Varying a nanobody against a bacterial ketosteroid isomerase-related protein

This site on a bacterial ketosteroid isomerase-related protein poses a problem of mixed chemistry. Aromatic and aliphatic side chains lie among charged groups and loop backbone, so a binder must cover greasy surface while compensating polar atoms for the water they lose.

Target: MRNIETVNTYLDGFRKNDHEQILSCLTDDIRWTVFGGFQVTGKEAYDRNIDGAPVFIDPPELEVVRMVEQGDVVMAELVGVAKRAAGGEMRMSMAEVFVMREGKIAERRAWVVELKENDFR

Starting nanobody: EVQLVESGGGLVQPGGSLTLSCAASGFPFSAYIMAWYRQAPGKKRELVAGIFTDGDTDYMDSVKGRFTISRDNAKNSVYLQMNSLRAEDTAVYYCAAIFNVGIDTFSYWGQGTLVTVSS

All structures and binding outcomes here are predictions, with no affinity measurements behind them. Each candidate makes one change to the incumbent, the best design so far. Numbering is sequential along each chain.

1. G102M changes a CDR3 glycine that only grazes target P60 and M92. The change is computed to be favorable and enters the incumbent. Methionine nestles against target P60, G80, V81, A82, M92 and M94, probably filling a hydrophobic space that glycine leaves empty.

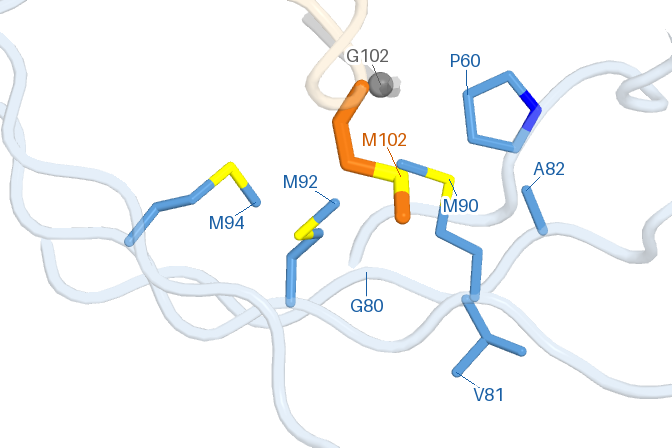
G102M, with the old residue gray, the new one orange, and target P60, G80, V81, A82, M90, M92 and M94 blue. In every panel, a dashed line is a polar contact in that particular model; the discussion ignores those that don't recur across predictions.

2. D58W replaces a CDR2 aspartate resting on target F56. It is computed to be unfavorable, and the incumbent stands. Tryptophan lies against target A85 and A86, while binder Y37 loses a hydrogen bond to the backbone of target P54. The bulky ring may disturb neighboring contacts.

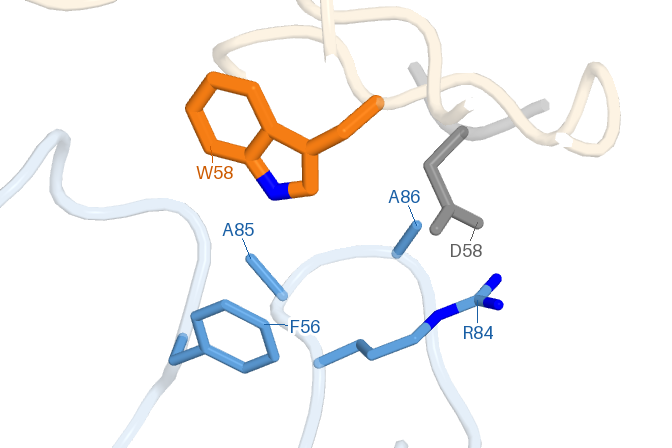
D58W beside target F56, R84, A85 and A86.

3. In CDR3, F106V removes a ring that touches target F38, V40 and N49. This candidate is computed to be unfavorable and is set aside. The nanobody shifts, with valine meeting target G52 and forming a backbone hydrogen bond to N49. These apparently cannot replace the aromatic packing.

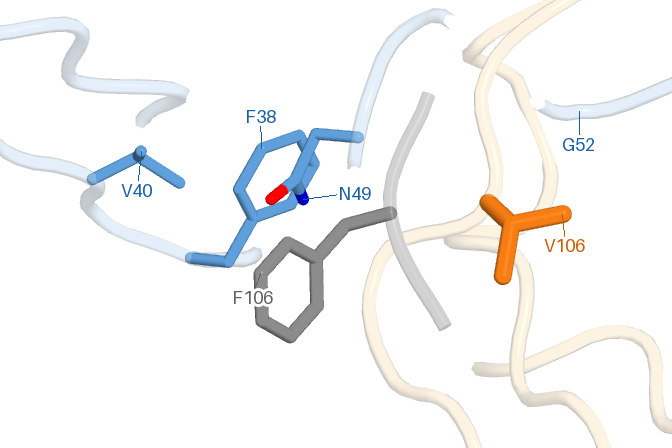
F106V with target F38, V40, N49 and G52.

4. Y32F alters a CDR1 tyrosine that lies on target G37 and hydrogen-bonds to its backbone. The computed effect is neutral, so tyrosine stays. Phenylalanine still covers G37, suggesting that the hydroxyl adds little.

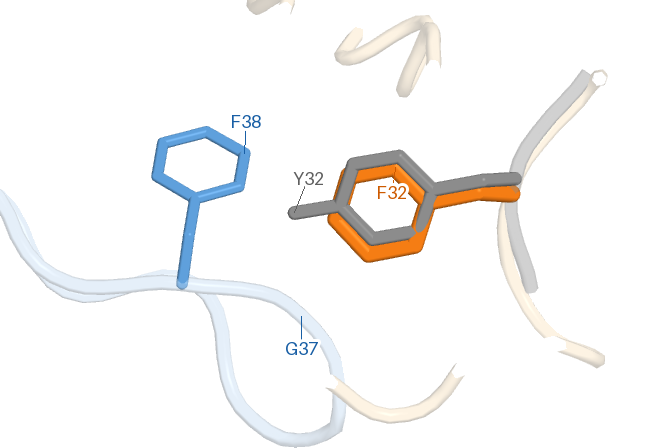
Y32F near target G37 and F38.

5. D54W exchanges a CDR2 aspartate sitting near the like charge of target E114. The exchange is computed to be unfavorable and is dropped. Tryptophan contacts target M90 and E114, but binder I98 leaves target V55, and binder T105 loses its hydrogen bond to target N49. Accommodating the ring may cost more than relieving repulsion gains.

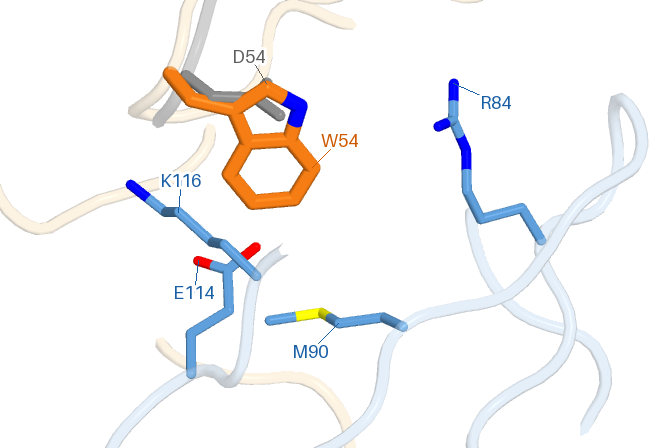
D54W among target R84, M90, E114 and K116.

6. V101T swaps a methyl for a hydroxyl on a CDR3 valine that touches target M92 and V112. Computed to be favorable, this candidate becomes the incumbent. Threonine sits against target V34 and F38. A small polar group may suit the vicinity of target R108, although no hydrogen bond from it appears at this stage.

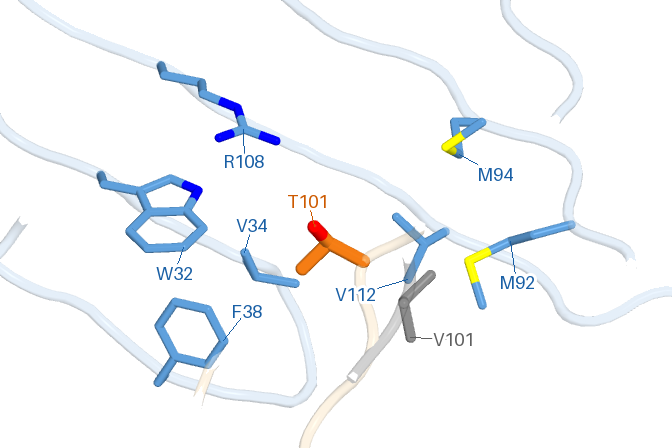
V101T amid target W32, V34, F38, M92, R108 and V112.

7. F106L puts leucine in place of the CDR3 ring lying against target F38, V40 and N49. The result is computed to be unfavorable, and phenylalanine remains. Leucine keeps target F38 and N49 but misses V40, so hydrophobicity without the ring's reach seems insufficient.

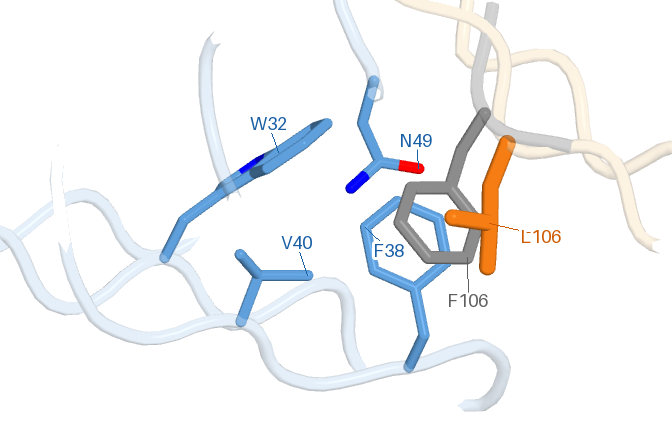
F106L with target W32, F38, V40 and N49.

8. D56E lengthens a CDR2 acid that forms a salt bridge with target R84. It is computed to be neutral, leaving the incumbent unchanged. Glutamate makes the same bridge, which apparently tolerates either length.

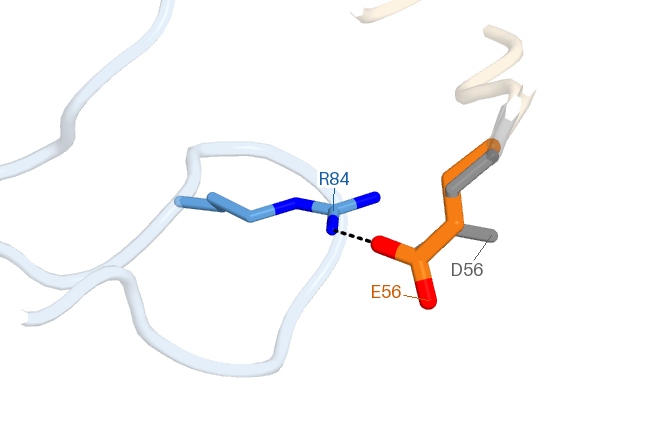
D56E beside target R84.

9. T101Y introduces a ring where the CDR3 threonine meets target V34 and F38. This is computed to be unfavorable, so threonine stays. Tyrosine reaches target M90, M92 and V112, while binder D104 loses touch with target F14 and W32. The larger residue probably displaces part of its own loop.

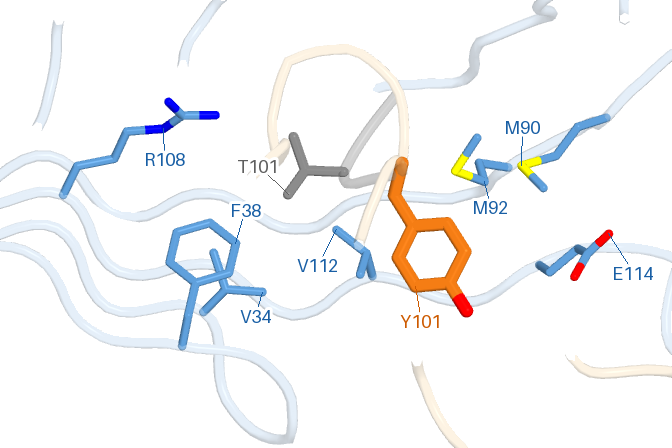
T101Y among target V34, F38, M90, M92 and V112.

10. D104N neutralizes a CDR3 aspartate that contacts target F14, W32 and I50 and forms a salt bridge with R108. The change is computed to be favorable and is carried forward. Asparagine retains target F14 and W32 and hydrogen-bonds to R108, as binder T101 now does too. An amide is likely cheaper to bury among aromatic rings than a charge.

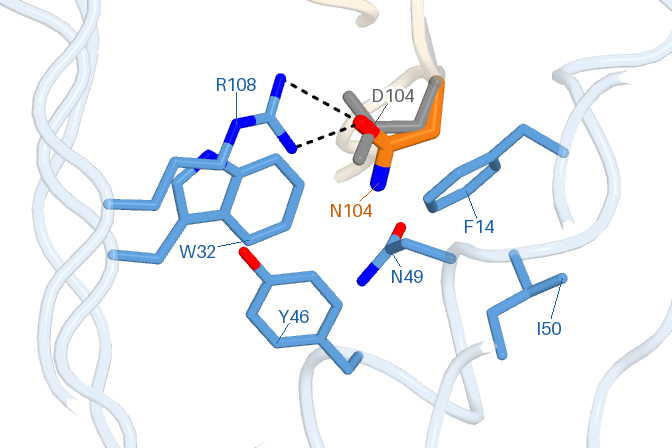
D104N with target F14, W32, I50 and R108.

11. Y32Q substitutes glutamine for the CDR1 tyrosine that covers and hydrogen-bonds to target G37. The substitution is computed to be strongly unfavorable and is discarded. Glutamine finds no lasting contact, and binder D54 loses its salt bridge to target K116. Since phenylalanine is tolerated, the ring appears to be what matters.

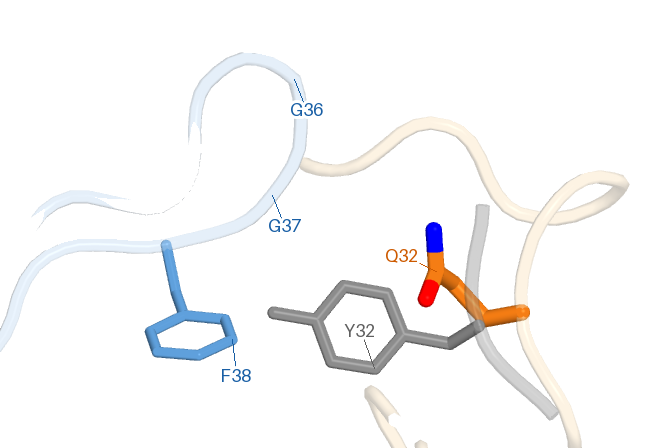
Y32Q near target G36, G37 and F38.

12. T105V replaces a CDR3 threonine that rests on target A53 and hydrogen-bonds to its backbone. Valine is computed to be unfavorable, and the incumbent holds. It touches target G52 instead, and the bond between binder T101 and target R108 disappears. The threonine hydroxyl at 105 may help position the loop.

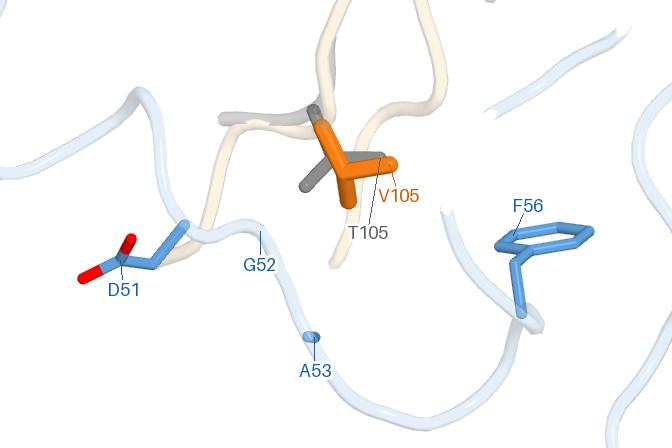
T105V beside target D51, G52, A53 and F56.

13. T101A trims the CDR3 threonine, which now hydrogen-bonds to target R108 as well as touching V34 and F38. The candidate is computed to be unfavorable and goes no further. Alanine only brushes the surrounding target residues, presumably being too short to pack and lacking a hydroxyl to bond.

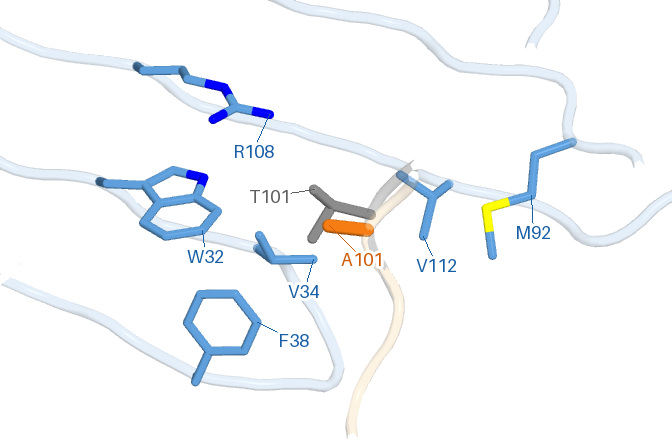
T101A amid target W32, V34, F38, M92, R108 and V112.

14. M102Y changes the CDR3 methionine lodged among target P60, G80, V81, A82, M90, M92 and M94. Its effect is computed to be strongly unfavorable, so methionine is kept. Tyrosine reaches target L62 but gives up P60, V81, A82 and M90. A rigid ring with a polar tip probably cannot follow this pocket as a flexible chain can.

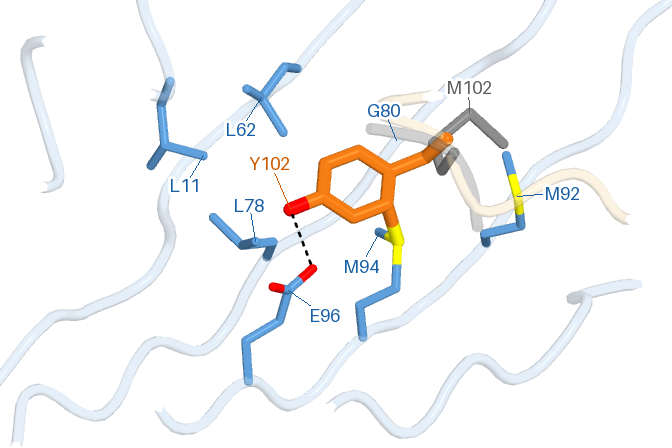
M102Y with target L62, G80, M92 and M94.

15. F52I alters a CDR2 phenylalanine spanning target V55, F56, R84 and M90. Isoleucine is computed to be strongly unfavorable and is not adopted. It makes only a glancing contact with target R84, suggesting that a broad, flat ring is needed to bridge these residues.

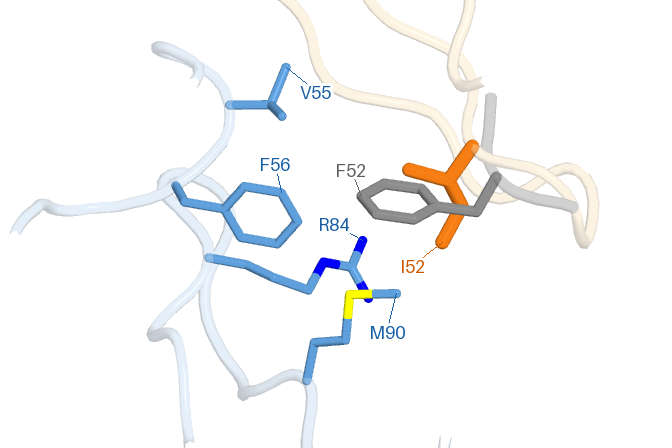
F52I among target V55, F56, R84 and M90.

16. D54G removes the side chain of a CDR2 aspartate that, in this incumbent, forms a salt bridge with target K116. The removal is computed to be unfavorable, and aspartate stays. Glycine scarcely reaches K116 and other contacts are unchanged, making the lost bridge a likely cause, perhaps along with added loop flexibility.

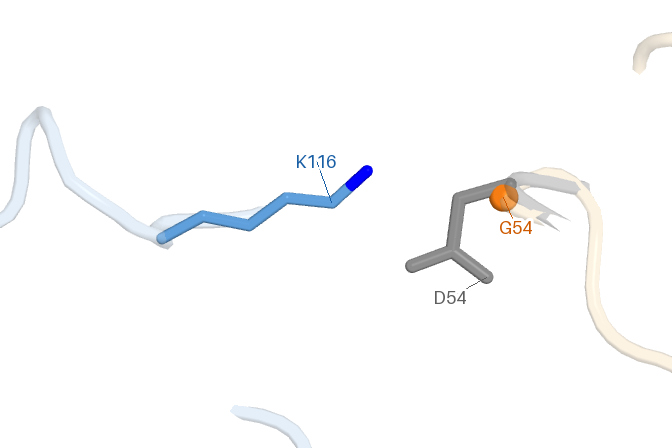
D54G beside target K116.

17. D58L places leucine where the CDR2 aspartate now pairs with target R84 and touches A86. Computed to be strongly unfavorable, it leaves the incumbent in place. Leucine contacts target V55 and A86, and binder D54 picks up a salt bridge to target R84. Neither gain seems to repay the loss of the original charge pair.

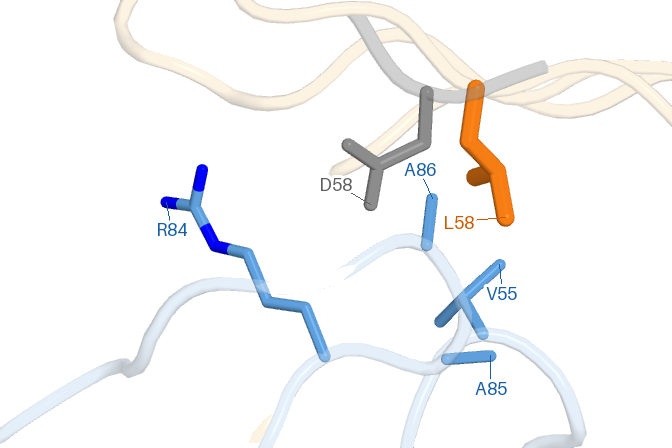
D58L with target V55, R84, A85 and A86.

The best design overall carries G102M+V101T+D104N. Together these changes are computed to be strongly favorable relative to the start, and the interface is predicted with confidence.

Final nanobody: EVQLVESGGGLVQPGGSLTLSCAASGFPFSAYIMAWYRQAPGKKRELVAGIFTDGDTDYMDSVKGRFTISRDNAKNSVYLQMNSLRAEDTAVYYCAAIFNTMINTFSYWGQGTLVTVSS

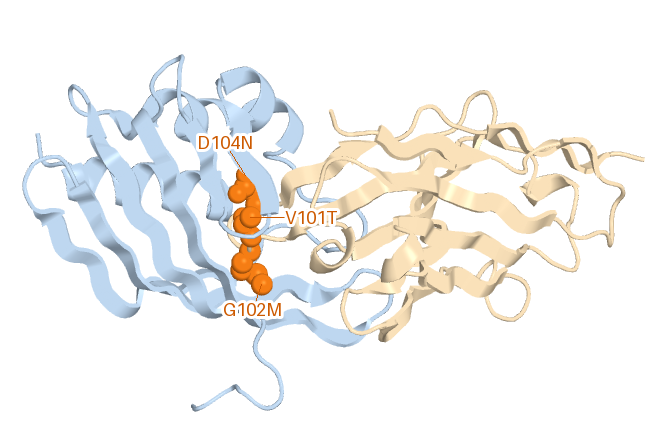
The final complex, with the target pale blue, the binder pale orange and the side chains from G102M+V101T+D104N as orange spheres.

The predictions favor a CDR3 matched to both the shape and the polarity of the site. Binder position 102 suits a flexible hydrophobe, methionine, in the pocket around target P60, A82 and M92. Near target R108, compact, neutral hydrogen-bonding residues do best: threonine at binder 101 and asparagine at 104. Binder 105 prefers a hydroxyl facing the backbone of target A53.

Around this core, the predictions favor aromatic rings at binder 32, 52 and 106, lying against target G37, F56 and F38 respectively. They also favor acids at binder 54, 56 and 58, facing target K116 and R84, with either aspartate or glutamate serving at 56. The changes to avoid are trading those rings for nonaromatic residues, giving up the acids at 54 or 58, removing the hydroxyl at 101 or 105, and forcing tyrosine into 101 or 102.